# Mutating a Nanobody Against a Phage Head-Tail Adapter Protein, Step by Step

The target is a phage head-tail adapter protein from a Chloroflexota bacterium.

Target sequence: MKSGMRLYIKKMIRTYGQSVKRKKRVKHEDNGEVYYTYTDEEPVRGQFSQLTALDQAVNRWGVPVEADYIGTFLPGTEIYEGDLLYIDNAWYEVVNIMYRRTSGEVDYIEVLLRKRK

Starting nanobody, numbered sequentially like the target: QVQLVESGGGLVQAGGSLKVSCAASGRTFPFNFMAWFRQAPGKEREFVSGINLLGDAYYADSVKGRFTISRDNTKNTVSLQMDSLKPEDTAVYYCAAVALPLFSVSRPEQYGYWGQGTQVTVSS

Folding the sequences together gives this model.
Amino acid sequence: MKSGMRLYIKKMIRTYGQSVKRKKRVKHEDNGEVYYTYTDEEPVRGQFSQLTALDQAVNRWGVPVEADYIGTFLPGTEIYEGDLLYIDNAWYEVVNIMYRRTSGEVDYIEVLLRKRK
Amino acid sequence: QVQLVESGGGLVQAGGSLKVSCAASGRTFPFNFMAWFRQAPGKEREFVSGINLLGDAYYADSVKGRFTISRDNTKNTVSLQMDSLKPEDTAVYYCAAVALPLFSVSRPEQYGYWGQGTQVTVSS
């Protein structure tokens, strides 16, 4: 069962996924002030789906979160809140991350993405 | 707006066959998972069959070997071929779908999209 879901996700990302540009958010602390910068663009591969109100009504995230896309990544992918992804000619911010498990091991990473202005 | 529309229901004699189909309108990319549920009068809606984006099929024990699910990702359609029908298969059959990978395929609350249903009646 757990190997089945992980294998499905691997194949699904291979077949229906895409590589997108990603900037990692980097936290700095200087003179008591916290600020953020972004790394150079690096590719990251995942499967991305636009969310609708009906998808959000499934209540998969435990709380209502306004998001425009959801991304699905293999376990071990380095992706964190505040990272930026370039999807469909716009930048999206990772606003939530969930590590999905069926039997204890992480089978995939699921992120909620919100469009930057 | 995305809508799921079932077709193909009807009346059939026990031992016969019937094919139900479901088409999604208003959506250009395929659902991650599509499924059939059924509900007989006075009973809870129960999972019948489902199929993921890669074509892996799932069946309730009560229909294994008799029902075959298939999908066409370019048309965003799912079909259920029902053979060796029994009176206990009589129900309204609902098409359901979700854009996300599922943990549990048999729980109706995991699906965000539903059709209005099509009646299947199996007479003895």
């Amino acid at each position: 069962m757990k190997s089945g879901m992980r294998l499905y996700i691997k194949k699904m990302i291979r077949t229906y996924g895409q590589s997108v540009k990603r900037k990692k958010r980097v936290k700095h602390e200087d003179n008591g002030e916290v600020y953020y910068t972004y790394t150079d663009e690096e590719p990251v591969r995942g499967q991305f789906s636009q969310l609708t109100a009906l998808d959000q009504a499934v209540n998969r995230w435990g709380v209502p979160v306004e998001a425009d896309y959801i991304g699905t990544f293999l376990p071990g992918t380095e992706i964190y809140e505040g990272d930026l992804l370039y999807i469909d000619n716009a930048w999206y911010e990772v606003v939530n991350i969930m590590y999905r498990r069926t039997s204890g091991e992480v089978d995939y990473i699921e992120v909620l993405l919100r469009k930057r202005k | 707006q995305v809508q799921l529309v079932e077709s193909g229901g009807g009346l059939v004699q026990a031992g016969g066959s019937l094919k139900v189909s479901c088409a999604a309108s208003g959506r250009t990319f395929p659902f991650n998972f599509m499924a059939w549920f059924r509900q007989a009068p006075g009973k809870e809606r129960e999972f019948v069959s489902g199929i993921n984006l890669l074509g892996d099929a799932y069946y309730a024990d009560s229909v294994k070997g008799r029902f075959t699910i298939s999908r066409d990702n370019t048309k965003n359609t799912v079909s259920l071929q029902m053979d060796s029908l029994k009176p206990e298969d009589t129900a309204v059959y609902y098409c359901a779908a979700v854009a996300l990978p599922l943990f549990s395929v048999s729980r109706p609350e995991q699906y965000g999209y539903w059709g209005q249903g099509t009646q299947v009646t199996v007479s003895s």

The structures and the direction of every binding change described here were computed, and no measurement has confirmed them.

## 1. Asn52Arg/Leu53Pro

Both mutations fell in CDR2. In the starting design, the first lead, Asn52 packed against the target's Tyr8 and Leu53 against its Tyr16. The Asn52Arg/Leu53Pro mutant was predicted to lose affinity for the target, and by a large margin. No interface could be modelled with confidence, so the new contacts are unknown. One likely reason is that proline stiffened the loop while arginine brought bulk and charge to a spot that had held a small polar side chain. The starting design remained the current lead.

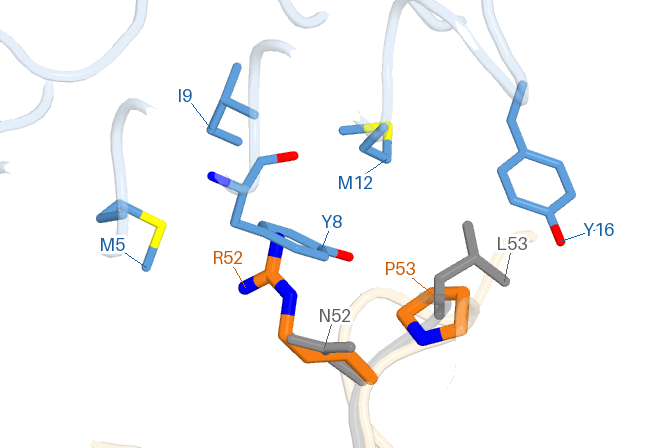
Asn52Arg/Leu53Pro laid onto the earlier pose, with the old side chains gray, the new ones orange and target residues including Tyr8, Met12 and Tyr16 blue. Throughout, dashed lines are the polar contacts of just the one model drawn; a bond that most other predictions lack is treated as absent in the text.

## 2. Val98Ile/Gln110Glu

These two mutations were in CDR3. Val98 made no lasting contact with the target, and Gln110 only brushed the target's Val58. Bearing Val98Ile/Gln110Glu, the binder was predicted to bind the target less strongly. The model gave no dependable placement for either new side chain. Glutamate may have been a poor neighbor for Val58, since it put a charge beside a nonpolar residue. The lead was unchanged.

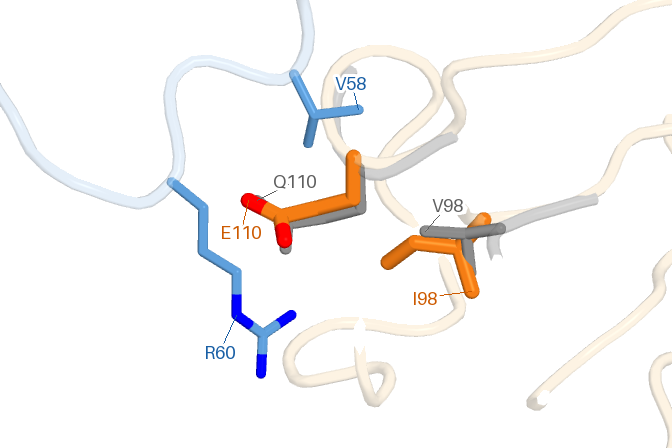
Val98Ile/Gln110Glu laid onto the earlier pose, near the target's Val58 and Arg60.

## 3. Leu53Met/Ala99Tyr

Leu53, in CDR2, packed on the target's Tyr16. Ala99, in CDR3, lay at the edge of contact with the target's Ser49 and Asp55. Binding to the target was what was assessed for this mutant, and it was predicted to bind far less strongly than the current lead. Its pose was too uncertain to read contacts from. Tyrosine is much larger than alanine and may not have fitted, but the pair cannot show which mutation did the harm. The lead stayed as it was.

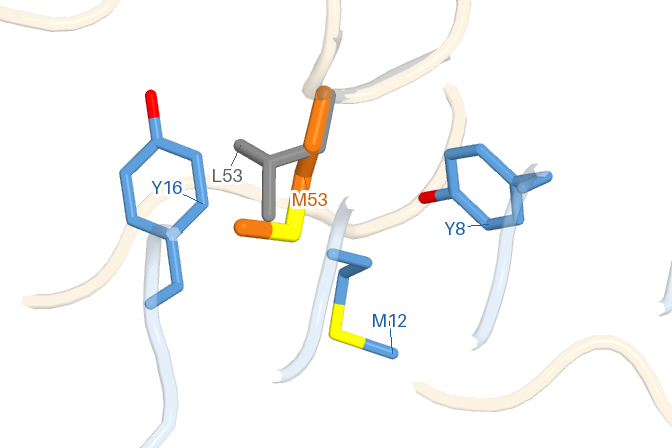
Leu53Met laid onto the earlier pose, beside the target's Tyr8, Met12 and Tyr16.

## 4. Leu54Trp/Phe103Ile

In CDR2, Leu54 packed on the target's Tyr8, Lys11 and Met12. In CDR3, Phe103 packed on its Arg100, Thr102 and Tyr108. The binder bearing Leu54Trp/Phe103Ile was predicted to underperform the current lead. Neither replacement could be placed reliably. Tryptophan may have been too bulky for the space leucine had filled, though the change at 103 could also have contributed. The lead was kept.

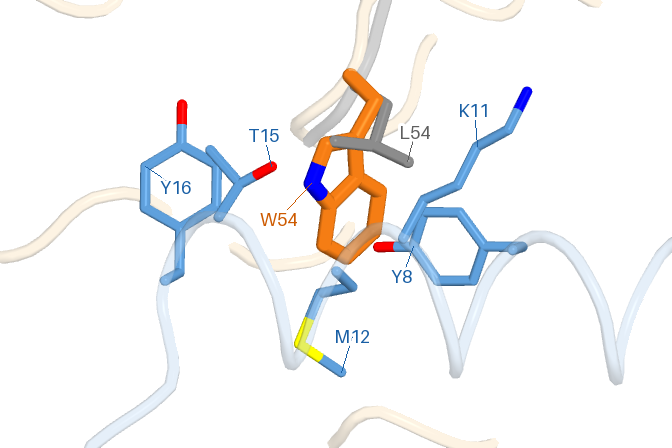
Leu54Trp laid onto the earlier pose, against the target's Tyr8, Lys11, Met12, Thr15 and Tyr16.

## 5. Asn52Gln/Tyr111Lys

Asn52, in CDR2, packed on the target's Tyr8, while Tyr111, in CDR3, touched its Val58 only lightly. With Asn52Gln/Tyr111Lys in place, the binder was predicted to underperform the current lead. The modelled interface was again too unsure to interpret. Lysine exchanged an aromatic ring for a charge near nonpolar Val58, which is one plausible cost. Glutamine, although chemically close to asparagine, is longer. The lead did not change.

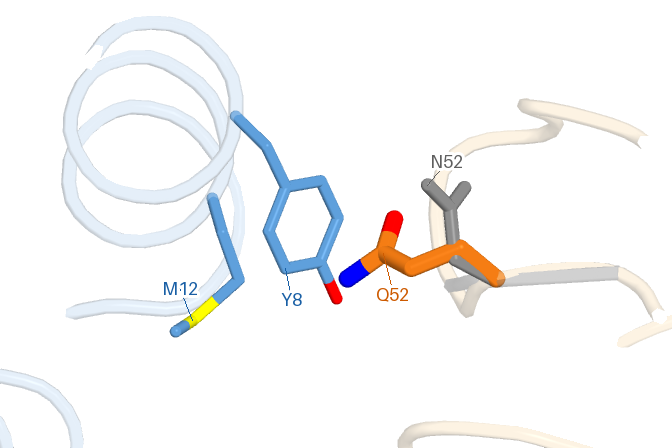
Asn52Gln laid onto the earlier pose, near the target's Tyr8 and Met12.

## 6. Leu53Met/Pro101Tyr

Leu53Met appeared again, this time with a CDR3 mutation. Leu53 packed on the target's Tyr16. Pro101 packed on its Ile9 and Tyr108, and its backbone hydrogen-bonded to Arg60. The Leu53Met/Pro101Tyr mutant was predicted to lose a great deal of affinity for the target. No trustworthy pose emerged. Tyrosine is larger and lacks proline's rigidity, so it may have disturbed this well-connected part of the loop. The lead stood.

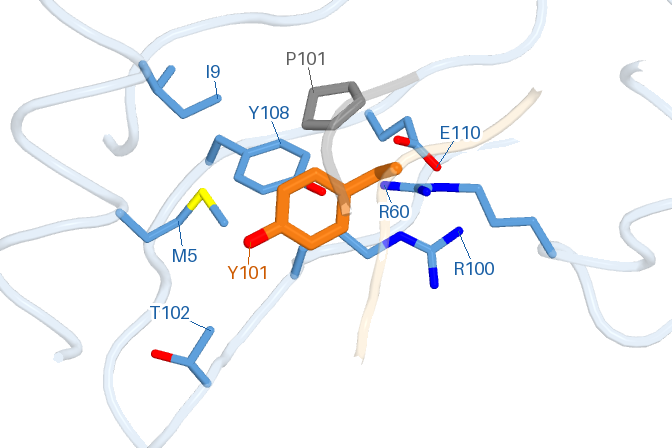
Pro101Tyr laid onto the earlier pose, among target residues including Ile9, Arg60 and Tyr108.

## 7. Leu54Lys/Gln110Leu

Leu54 still packed on the target's Tyr8, Lys11 and Met12, and Gln110 still grazed its Val58. Bearing Leu54Lys/Gln110Leu, the binder was predicted to bind the target less strongly. Its contacts could not be assigned with confidence. A lysine at 54 would probably have met the target's Lys11, a like charge, and given up a nonpolar side chain. The effect of Gln110Leu cannot be separated out. The lead was retained.

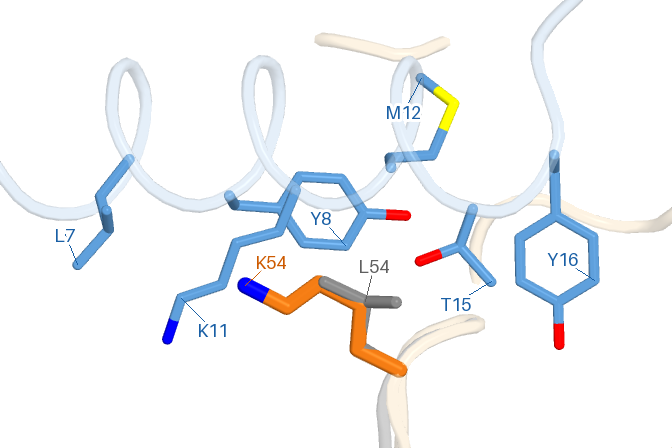
Leu54Lys laid onto the earlier pose, near the target's Tyr8, Lys11 and Met12.

## 8. Leu53Met/Val98Ser

Leu53 packed on the target's Tyr16, and Val98 had no steady contact with the target. Binding to the target was again the question, and this mutant was predicted to bind far more strongly than the current lead. Met53 packed on both Met12 and Tyr16 of the target, and the binder's Phe29 gained packing on Gln47. Ser98 still made no steady contact. Methionine's longer nonpolar side chain probably helped it reach Met12, but the contacts do not show what Ser98 contributed. This mutant became the current lead.

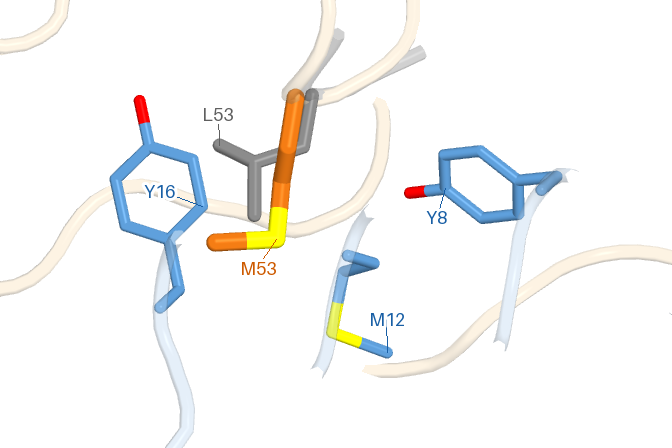
Leu53Met beside the target's Tyr8, Met12 and Tyr16.

## 9. Met53Trp/Asp56Leu

Both mutations were in CDR2 of the new lead. Met53 packed on the target's Met12 and Tyr16, and Asp56 barely met its Tyr8. The binder bearing Met53Trp/Asp56Leu was predicted to fall far short of the current lead. The model settled on no clear interface. Tryptophan's rigid bulk may have suited the site less than flexible methionine, although Asp56Leu also removed a charge. The lead was unaltered.

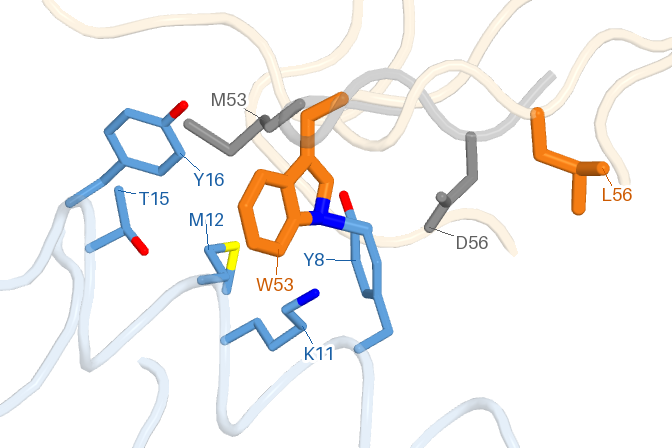
Met53Trp/Asp56Leu near the target's Tyr8, Lys11, Met12, Thr15 and Tyr16.

## 10. Leu102Trp/Gly112Phe

These mutations lay in CDR3. Leu102 lightly touched the target's Met5 and Arg60, and Gly112 lightly touched its Leu54 and Val58. With Leu102Trp/Gly112Phe in place, the binder was predicted to underperform the current lead by a wide margin. Its new contacts remained unresolved. Two large aromatic side chains probably crowded places where contact had been slight. The lead held.

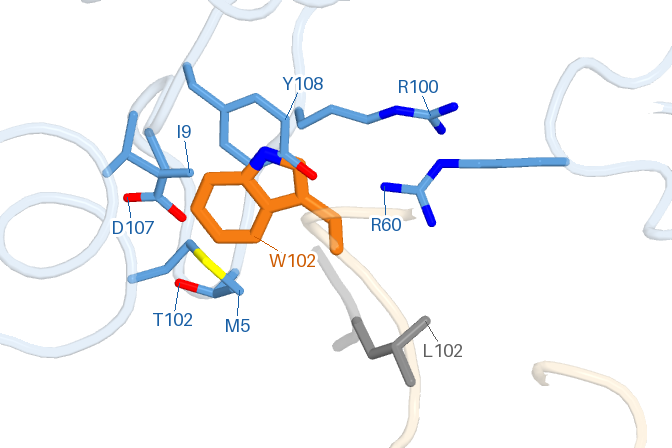
Leu102Trp laid onto the earlier pose, near target residues including Met5, Arg60 and Tyr108.

## 11. Phe29Ser/Tyr111Val

Phe29, in CDR1, packed on the target's Gln47, and Tyr111, in CDR3, lightly touched its Val58. The Phe29Ser/Tyr111Val mutant was predicted to lose affinity for the target. Ser29 made only faint contact with Ser49 and Gln50, while Val111 kept its light touch on Val58. Asn32 exchanged its hydrogen bond to Tyr8 for bonds to Gln47 and Ser49, and Met53 gained a backbone hydrogen bond to Tyr8. Leu100's packing on Ile70 and Pro101's backbone bond to Arg60 disappeared. Small, polar serine probably could not replace phenylalanine's packing. The lead was kept.

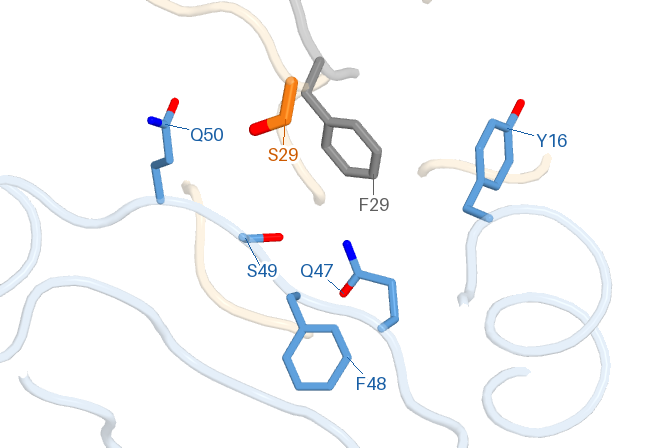
Phe29Ser near the target's Tyr16, Gln47, Phe48, Ser49 and Gln50.

## 12. Asn52His/Tyr113His

Asn52, in CDR2, packed on the target's Tyr8. Tyr113, in CDR3, hydrogen-bonded to its Thr52 and Asp55 and packed on its Leu54 and Asp55. Bearing Asn52His/Tyr113His, the binder was predicted to bind the target much less strongly. No firm pose was available to show what replaced those contacts. Histidine is smaller than tyrosine and has no hydroxyl group, so it may not have filled both roles at 113. The lead stayed in place.

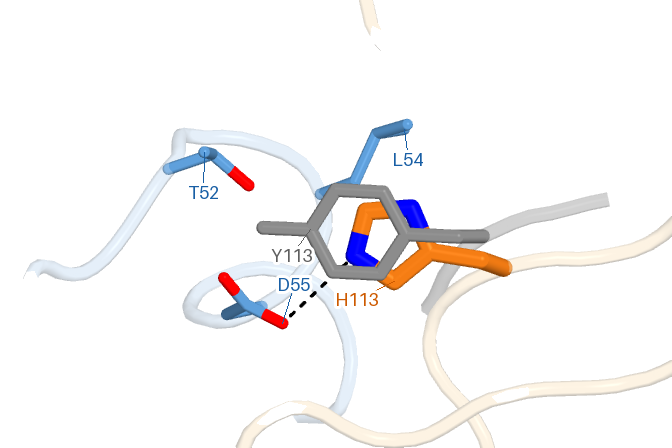
Tyr113His near the target's Thr52, Leu54 and Asp55.

## 13. Leu54Met/Phe103Leu

Leu54, in CDR2, packed on the target's Tyr8, Lys11 and Met12. Phe103, in CDR3, packed on its Met5, Arg100, Thr102 and Tyr108. On binding to the target, this mutant was predicted to be stronger than the current lead. Met54 kept Leu54's contacts and added Thr15 and Tyr16. Leu103 kept only Arg100 and Tyr108, and Asn32 gained a backbone hydrogen bond to Tyr8. Methionine's greater reach may have outweighed the packing lost at 103. This mutant became the current lead.

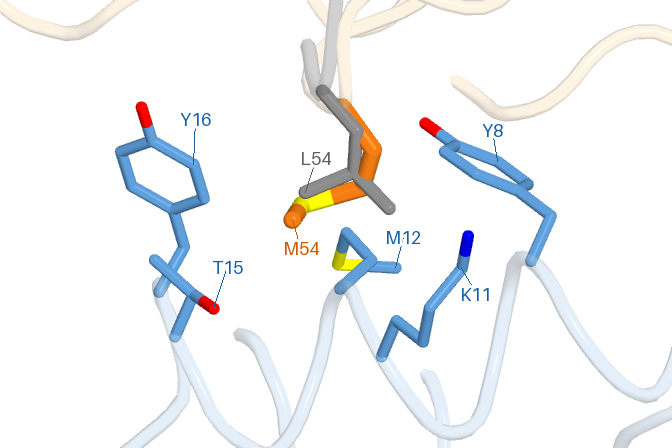
Leu54Met against the target's Tyr8, Lys11, Met12, Thr15 and Tyr16.

## 14. Asn32Phe/Leu102Ser

Asn32, in CDR1, hydrogen-bonded to the target's Tyr8 through both side chain and backbone. Leu102, in CDR3, slightly touched its Met5 and Arg60. The binder bearing Asn32Phe/Leu102Ser was predicted to underperform the current lead. It adopted a different pose, in which Phe32 packed on Tyr8 and Tyr108. Ser102 formed several hydrogen bonds, involving Gln47, Ser49, Gly71 and Thr72. These new contacts do not explain the weaker prediction, though phenylalanine could not replace asparagine's side-chain hydrogen bond. The lead was unchanged.

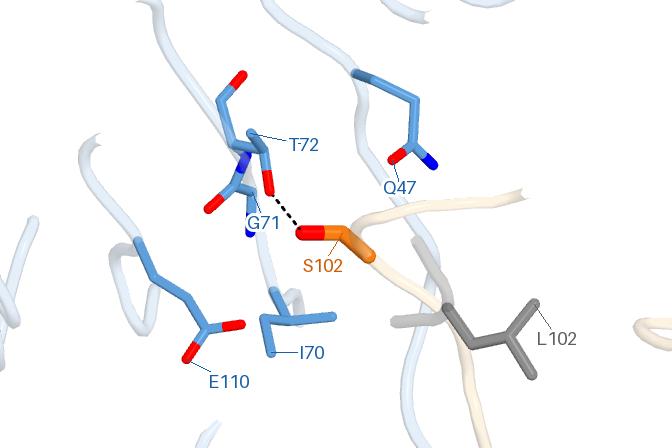
Leu102Ser in the new pose, with the old binder laid onto it, near the target's Gln47, Ile70, Gly71 and Thr72.

## 15. Asn52Tyr/Gly112Met

Asn52 packed on the target's Tyr8, and Gly112 skimmed its Leu54 and Val58. With Asn52Tyr/Gly112Met in place, the binder was predicted to fall well below the current lead. Its interface could not be modelled securely. Both replacements were far larger than the originals, so crowding is a reasonable suspicion at either site. The lead remained.

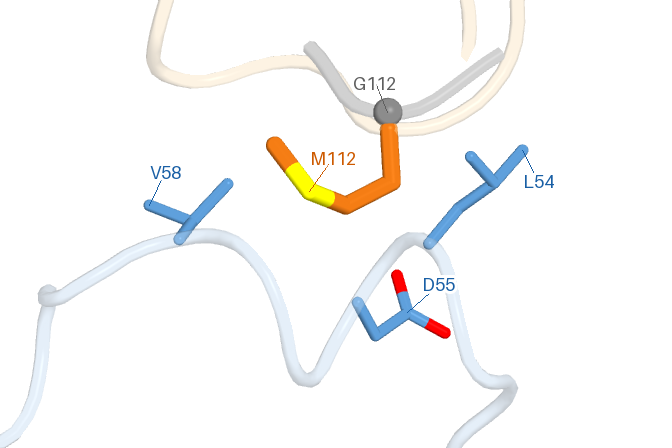
Gly112Met near the target's Leu54, Asp55 and Val58.

## 16. Met54Ala/Asp56Gly

Met54 packed on the target's Tyr8, Lys11, Met12, Thr15 and Tyr16, and Asp56 weakly touched its Tyr8. The Met54Ala/Asp56Gly mutant was predicted to lose much of its affinity for the target. Ala54 reached only Tyr8 and Lys11, and Gly56 made no steady contact. The pose shifted, and Leu100 lost Trp61 while Leu103 lost Tyr108. Alanine was probably too short to hold the packing methionine had provided. The lead was retained.

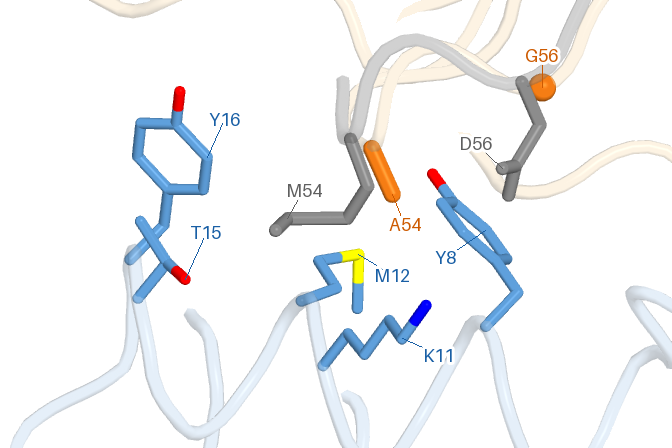
Met54Ala/Asp56Gly near the target's Tyr8, Lys11, Met12, Thr15 and Tyr16.

## 17. Leu100Ala/Gly112Ser

Both mutations were in CDR3. Leu100 packed on the target's Arg60, Trp61 and Ile70, and Gly112 made slight contact with its Leu54 and Val58. Bearing Leu100Ala/Gly112Ser, the binder was predicted to bind the target more strongly. Ala100 kept only Ile70, whereas Ser112 packed on and hydrogen-bonded to Asp55. Arg27's side chain gained a hydrogen bond to the backbone of Gln50, while Asn32 lost its backbone bond to Tyr8. The new polar contacts may have repaid the packing lost at 100. This mutant became the lead.

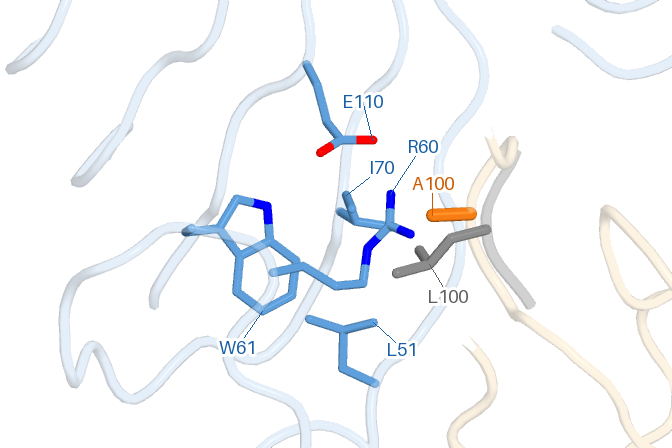
Leu100Ala near the target's Leu51, Arg60, Trp61, Ile70 and Glu110.

## The final design

The last lead was the best design overall, and it was predicted to bind far more strongly than the starting nanobody.

Final nanobody sequence: QVQLVESGGGLVQAGGSLKVSCAASGRTFPFNFMAWFRQAPGKEREFVSGINMMGDAYYADSVKGRFTISRDNTKNTVSLQMDSLKPEDTAVYYCAASAAPLLSVSRPEQYSYWGQGTQVTVSS

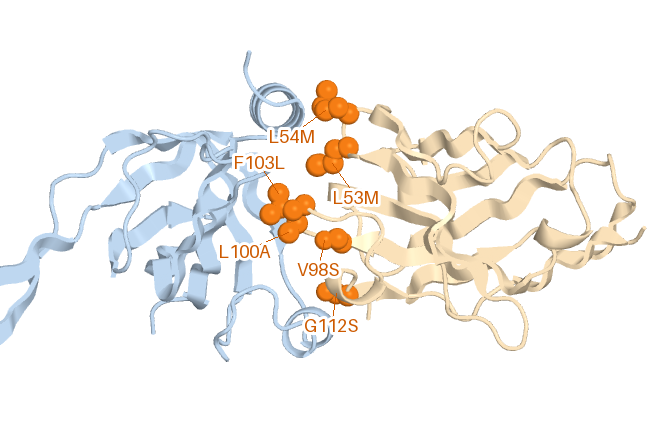
The whole final complex, with the target pale blue, the binder pale orange and the side chains that differ from the start shown as orange spheres.

## What this target wants from a binder

The predictions favor long, flexible, nonpolar side chains at CDR2 positions 53 and 54, where methionine packs along the target helix carrying Tyr8, Met12 and Tyr16. Tryptophan at either position, proline at 53, and lysine or alanine at 54 all came in weaker mutants. Met53 was not enough by itself: it also appeared in two weaker mutants, beside Tyr99 or Tyr101.

Around that helix, the predictions favor keeping Asn52 against Tyr8 and Asn32 hydrogen-bonded to it. Asn73, in the framework, adds a hydrogen bond to Tyr16 and was never varied. Phe29 appears useful for packing near Gln47.

In CDR3, they favor keeping Pro101 and Tyr113, which combine packing with hydrogen bonds, and a modest nonpolar residue at 103, where leucine was accepted. Small residues look suitable at 100 and 112, with Ser112 reaching Asp55. Large side chains at 99, 102 and 112, and charged ones at 110 and 111, are best avoided. Because every mutant carried two mutations, each of these single-position lessons remains tentative.